Mutations in a nanobody designed against the copper chaperone PCu(A)C

The target is the copper chaperone PCu(A)C from Povalibacter sp., or possibly one domain of it. Its sequence is: MKPRRSLLMAALALIALHGCGQAQGPSVTVRDAWSPAAPPGAAVVAIYGELIADRDDVLIRIRTPAADRVELHATSEENGMMKMRPVTRLELKAGTPVQLAPGGMHLMVMGLHEPIAAGGEIPVTFEFEHAGKIAVSARVNAPQ

The starting binder is a nanobody (VHH) with the sequence: EVQLVESGGGLVQAGGSLRLSCVASGIDFGGLPIAWYRQPPGNERDWVATIVDTEGLYADSVKGRFTVSRDNAKNTLYLQMNSLEPEDTATYYCWDIQNDIWGQGTLVTVSS

Modelled complex:
């Protein structure tokens, strides 16, 4: 039995599994959601990731059962100073990814109910005007 | 470039008070989630308090004794520490959660 034939069949199967959400999935995809590690006892953590909409949409709410609340914040540079402001509505243009990244736009998870461990996950639900509720899990990275 | 510098640490007797400062450069602290952590000698860093917008969140061990606040005119975050106990002895750090930037710390020693 030759391993090359098995590898090709396995690869095709993996591609088919990944395509599940594209055929009948929601009109917004949240990709690569993650949180940096925080020292033990952290009550506030950040979540990053990428939002991609198939049609114009608006993010209007974010919630998690793991904490008291989640807020979307945006950072901009003005006169050499970074400024951060809450964002209550985030417009998504069809086909244009929105990055949630360190130093930029991000989620702040406030009032964590229990400690999060490296390698654990934070469940997050995004609510969009058109796409409705999209639930994902943000992976907590290992400490550096 | 974002930099955070803590100050205000020192030696104080139990029951005393100190006010720590965290001065930022390269970033406007207004609205940013900034945390205070402390590292007792020989131990790991422990969360103390976090400010988000105008709201302070506190660890149970310091609630009612410590208050976090900010002065936008000075781009400075404060930690007011009252009723200090020997167990509060640690190096205190401020942490910019979004950018994952730590200050270098300020040592607080509480003697009995």
């Amino acid at each position: 039995m030759k391993p090359r034939r098995s590898l090709l069949m396995a690869a095709l199967a993996l591609i088919a599994l990944h395509g599940c959400g594209q055929a009948q999935g929601p009109s917004v995809t949240v990709r690569d959601a993650w949180s940096p590690a925080a020292p033990p006892g952290a009550a506030v953590v950040a979540i990053y990731g990428e939002l991609i909409a198939d049609r114009d949409d608006v993010l209007i709410r974010i919630r998690t059962p793991a904490a008291d609340r989640v807020e979307l914040h945006a950072t901009s540079e003005e006169n050499g100073m970074m400024k951060m402001r809450p964002v209550t509505r985030l417009e998504l243009k069809a086909g244009t990814p929105v990055q949630l990244a360190p130093g930029g736009m991000h989620l702040m998870v406030m009032g964590l109910h229990e400690p999060i461990a490296a390698g654990g996950e934070i469940p997050v639900t995004f609510e969009f005007e058109h796409a409705g509720k999209i639930a994902v899990s943000a992976r907590v990275n290992a400490p550096q | 470039e974002v930099q955070l510098v803590e100050s205000g640490g020192g030696l104080v007797q139990a029951g005393g008070s100190l006010r720590l400062s965290c001065v930022a450069s390269g970033i406007d602290f207004g609205g940013l989630p900034i945390a205070w952590y402390r590292q007792p000698p020989g131990n790991e860093r422990d969360w103390v308090a976090t400010i988000v917008d105008t709201e302070g969140l506190y660890a149970d061990s310091v609630k009612g004794r410590f208050t976090v606040s900010r002065d936008n005119a000075k781009n400075t975050l404060y930690l007011q520490m009252n009723s200090l106990e020997p167990e509060d002895t640690a190096t205190y750090y401020c942490w910019d959660i979004q950018n994952d930037i730590w200050g270098q710390g300020t040592l607080v020693t509480v003697s009995s």

The target site comprises strand residues V44 to A46, Y48, R69, T75, M81 to M84, H106, M108 and M110, and loop residues P36, A37, P39 to A43, G80 and G111. Numbering is sequential along each chain and follows no antibody scheme. All structures and binding outcomes are computed predictions, not measurements. Each variant is made from, and compared with, the best design so far, called the current lead.

Mutating Q to L at position 98, in CDR3, renders the binder more potent in predicted binding. The starting design cannot be placed reliably on the target, whereas in the variant L98 rests against target H106. A nonpolar side chain plausibly suits the histidine ring better than an amide does, although there are no earlier contacts to compare. This variant becomes the current lead.

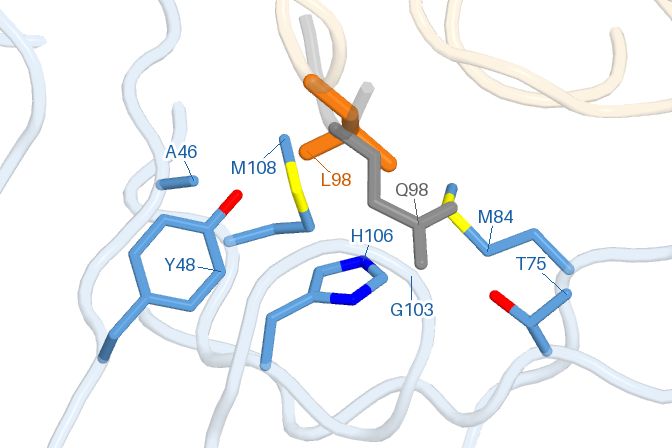
Q to L at position 98 near target H106 and M108, with the old side chain gray, the new one orange and target residues blue. Dashes in these pictures mark polar contacts in a single prediction; the description keeps to bonds found in a majority of the models.

Changing E to S at position 55, in CDR2, is expected to weaken binding. E55 forms a salt bridge with target R69, while the short, neutral serine makes no lasting contact. Losing the charge pair probably accounts for the decline in this design, and the current lead is unchanged.

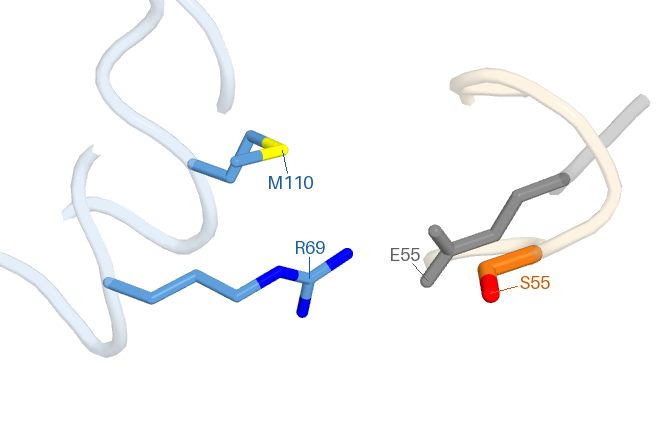
E to S at position 55, with target R69 and M110.

Two CDR2 mutations, T to V at position 50 and L to I at position 57, are flagged for a predicted loss of affinity. Residue 50 meets target V44 either way. L57 grazes target V44, M110 and G111, but I57 loses these contacts, and binder V52 also comes away from target V44 and M110. The pair seems to loosen the fit of CDR2 and is not kept.

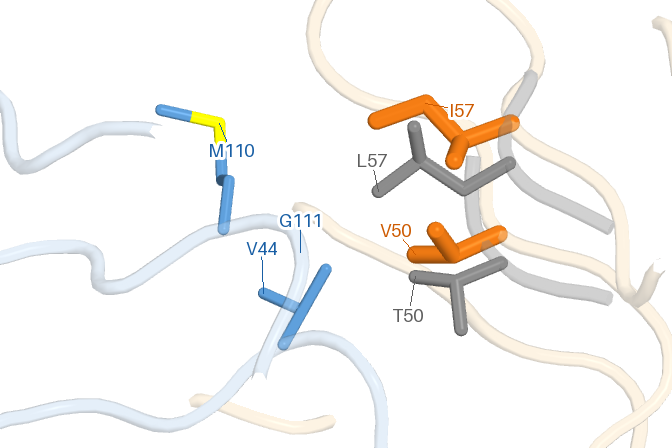
T to V at position 50 and L to I at position 57, with target V44, M110 and G111.

Consider G to D at position 30, in CDR1, which improves modelled binding. G30 lightly touches target M81 through M84, and D30 brushes only K83 and M84 of that stretch. An acidic group near a lysine could be favorable, but no salt bridge appears, so the contacts do not explain the gain. D30 joins L98 in the current lead.

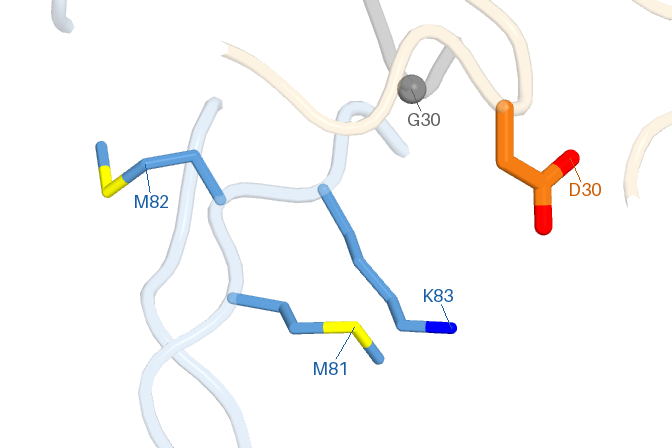
G to D at position 30, with target M81, M82 and K83.

The variant with L to I at position 32, in CDR1, and L to F at position 98 looks like a step backward in the predictions. I32 sits more firmly against target M84, and F98 keeps the leucine's contacts with target H106 and M108 while reaching V44, A46 and M84. Binder D53 gains a salt bridge with target R69, and binder P33 shifts from target M84 to V44. However, binder D28 and V52 lose their packing against target M81 and V44, respectively. The added contacts may come at the expense of neighboring ones, and neither mutation is kept.

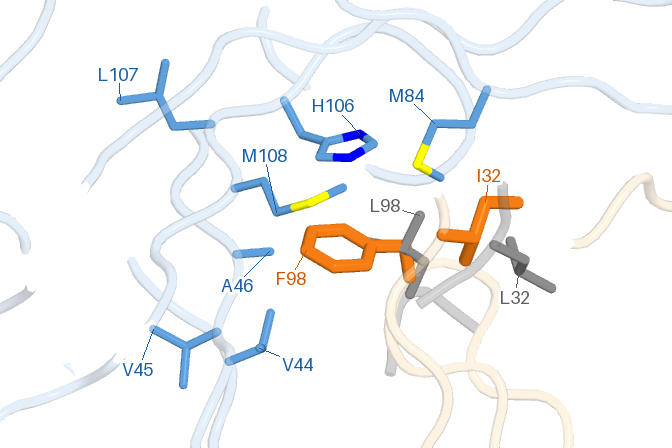
L to I at position 32 and L to F at position 98, with target V44, M84, H106 and M108.

Combining L to I at position 98 with N to F at position 99, both in CDR3, leaves the binder less potent in predicted binding. I98 adds target M84 to the contacts with H106 and M108, and F99 lies against target T75 and M82, where N99 has no stable partner. Binder V52 again separates from target V44, which may offset these additions. The current lead stands.

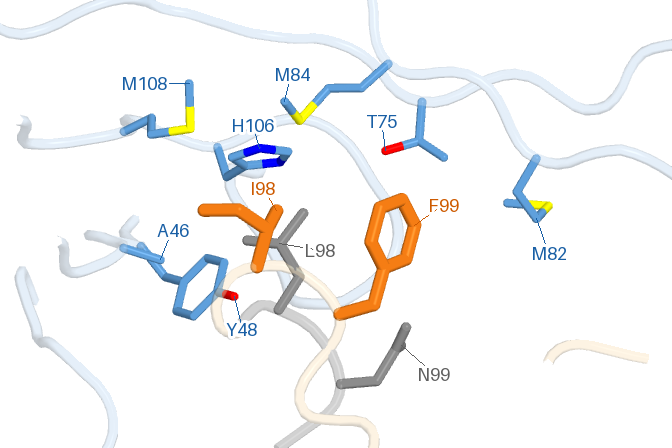
L to I at position 98 and N to F at position 99, with target T75, M82, M84, H106 and M108.

Together, V to I at position 52, in CDR2, and D to R at position 100, in CDR3, are expected to improve binding. I52 retains the valine's contacts with target V44 and M110, and binder P33 now also meets V44. D100 has no persistent contact, whereas the longer R100 lies against target P36 and hydrogen bonds to the backbone of A37. This new loop contact is a plausible contributor, though its effect cannot be separated from that of the larger residue 52. Both mutations enter the current lead.

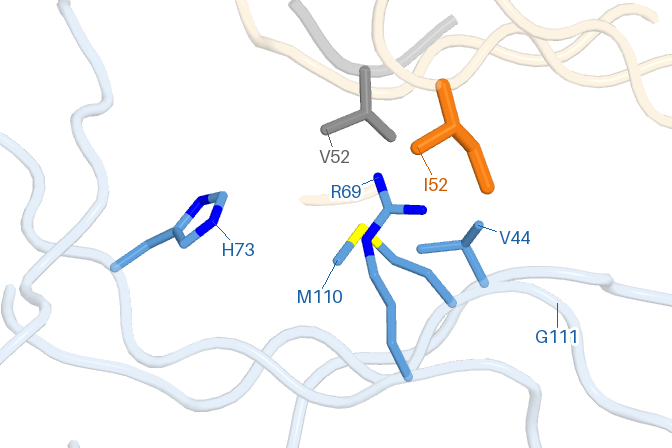
V to I at position 52, with target V44, R69 and M110.

Mutation of I to V at position 97, in CDR3, registers as roughly neutral for predicted affinity. Both side chains contact target V44, suggesting that the extra carbon of isoleucine contributes little. The current lead retains I97.

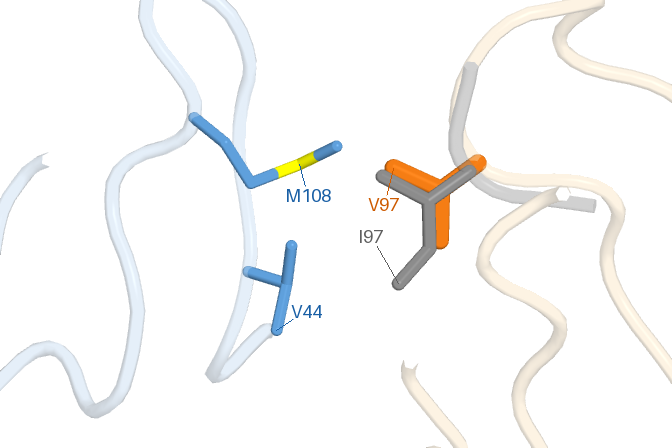
I to V at position 97, with target V44 and M108.

Consider P to A at position 33, in CDR1, with L to Y at position 57, a pair that worsens modelled binding. P33 sits against target V44 and M108, but A33 only skims target M84 and M108, and binder L32 loses its packing against M84. Y57 replaces faint contacts at target A43 and G111 with a hydrogen bond to R69 and packing against M110. The losses in CDR1 may outweigh these additions, and the pair is dropped.

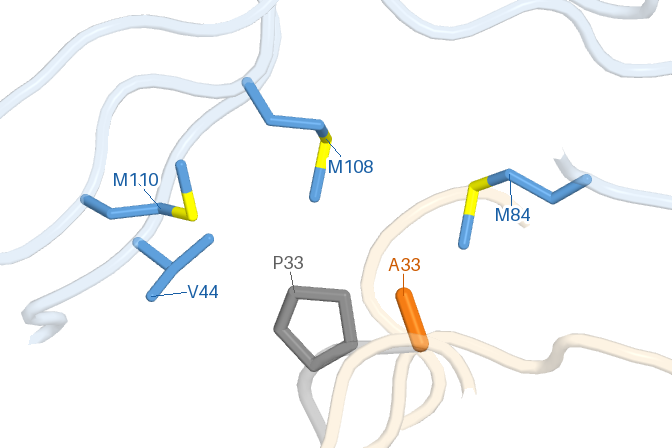
P to A at position 33, with target V44, M84 and M108.

The CDR1 variant with G to W at position 26 and I to Y at position 27 looks about even with the current lead in predicted binding. G26 makes a main-chain hydrogen bond with the backbone of target M82, and I27 packs against that methionine. W26 and Y27 merely graze target G80 and M82, respectively, while binder L32 and P33 lose their packing against target M84 and V44. The contacts do not explain why these losses are tolerated. Neither mutation is carried forward.

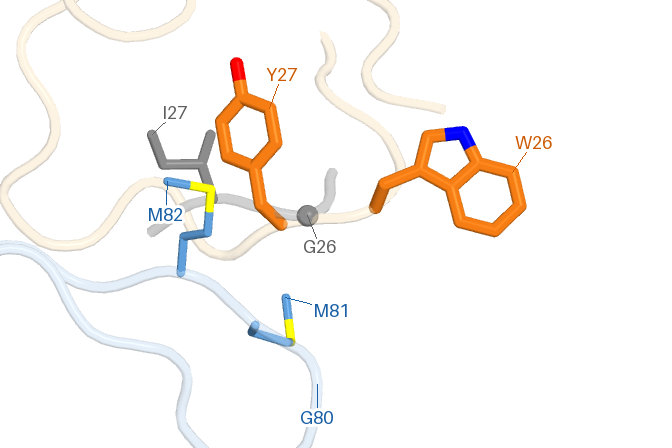
G to W at position 26 and I to Y at position 27, with target G80, M81 and M82.

Changing I to M at position 97 renders the binder neither more nor less potent in the predictions. Methionine extends the contact from target V44 to V45, A46 and M108. The cost of ordering a flexible side chain may cancel the benefit of wider coverage, and I97 stays.

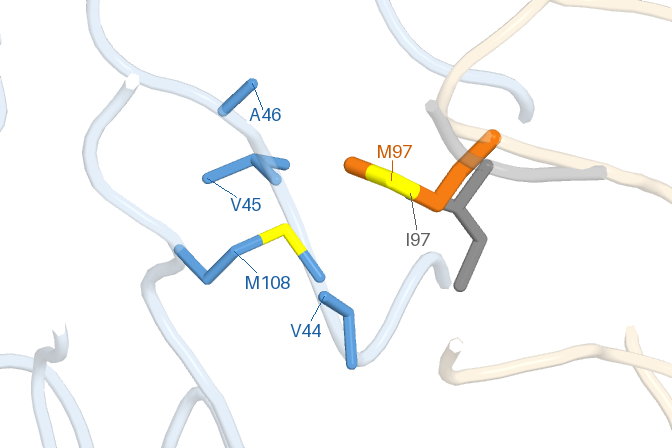
I to M at position 97, with target V44, V45, A46 and M108.

P to V at position 33 with R to M at position 100 is expected to weaken binding. V33 keeps the proline's contact with target M108 but trades V44 for M84. M100 still lies against target P36 but lacks the arginine's hydrogen bond to the backbone of A37. Either loss could be responsible, and neither mutation is kept.

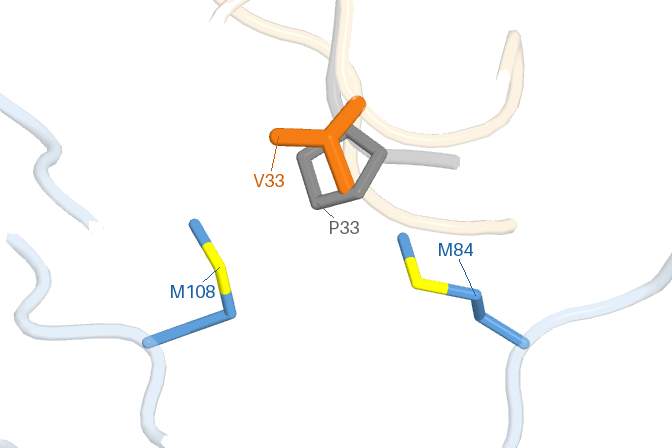
P to V at position 33, with the old binder laid onto the new pose beside target M84 and M108.

The CDR3 variant with W to F at position 95 and N to F at position 99 is flagged as about neutral for predicted affinity. Either ring at position 95 meets target P39, and F99 adds target T75 to the contact that N99 now makes with M82. Binder Y37 and T50 gain hydrogen bonds to the backbone of target P40 and A42, respectively, and binder I97 reaches A42, while binder W47 loses target A43. These shifts bring no evident net benefit, and the current lead is unchanged.

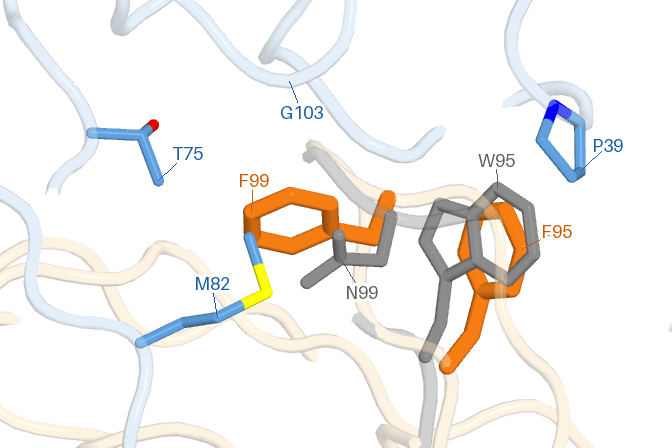
W to F at position 95 and N to F at position 99, with target P39, T75 and M82.

Consider E to S at position 55 with I to F at position 97, a pair that improves modelled binding. F97 spreads beyond the isoleucine's contact with target V44 to V45, A46 and M108, and binder framework residue Y37 gains a hydrogen bond to the backbone of target A42. A rigid ring may fill this nonpolar patch better than methionine does. S55 again has no lasting contact, but E55 in this background only grazes target R69, so its removal may cost less than before. Phenylalanine is not tested alone, and both mutations enter the current lead.

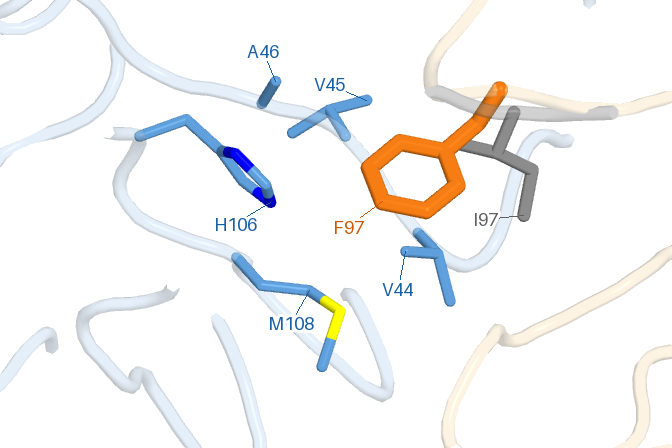
I to F at position 97, with target V44, V45, A46 and M108.

The combination of P to A at position 33 and L to Y at position 57, now in this background, looks like a large step backward in predicted affinity. A33 keeps the contact with target M108 but loses V44. Y57 hydrogen bonds to target R69 and rests against G111, where L57 only brushes A43 and G111. The bond from binder Y37 to target A42 also disappears, suggesting a disturbance beyond the mutated positions. The pair is not kept.

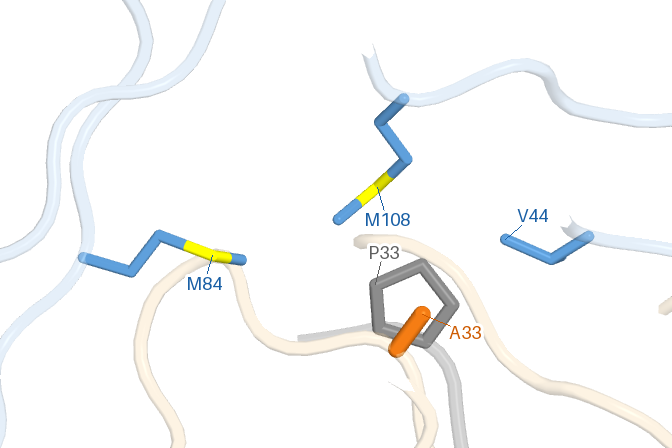
P to A at position 33, with target V44, M84 and M108.

The best design overall carries D30, I52, S55, F97, L98 and R100. Its predicted binding is far better than that of the start, and its interface is modelled with confidence. Its sequence is: EVQLVESGGGLVQAGGSLRLSCVASGIDFDGLPIAWYRQPPGNERDWVATIIDTSGLYADSVKGRFTVSRDNAKNTLYLQMNSLEPEDTATYYCWDFLNRIWGQGTLVTVSS

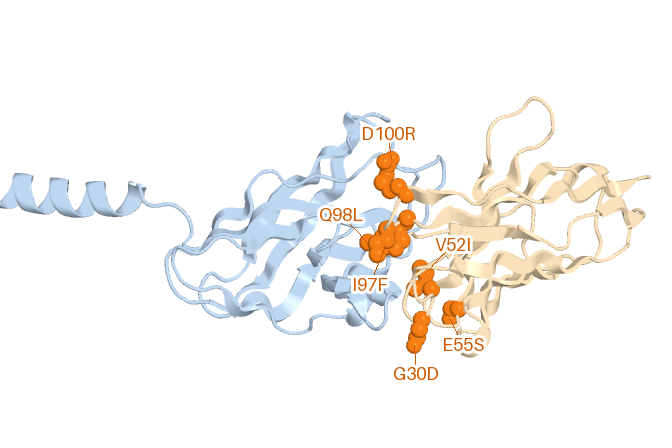
The final complex, with the target pale blue, the binder pale orange and side chains that differ from the start as orange spheres.

The predictions favor nonpolar coverage of target V44, A46, H106, M108 and M110, supplied by proline at binder position 33, isoleucine at 52, phenylalanine at 97 and leucine at 98. Around this core, binder Y37, W47, W95 and W102 set aromatic rings against the target loop from P39 to A43, and binder G26 and D28 pair with the backbone of target M82. A long hydrogen bond donor at position 100 reaches target A37, an acid at 53 pairs with target R69, and aspartate is preferred to glycine at 30. The predictions disfavor removing an engaged salt bridge, as well as variants that replace binder P33, L57 or L98, although those replacements occur only in pairs. Added contacts alone do not ensure better predicted binding, particularly when binder residue 33 or 52 loses its hold on target V44.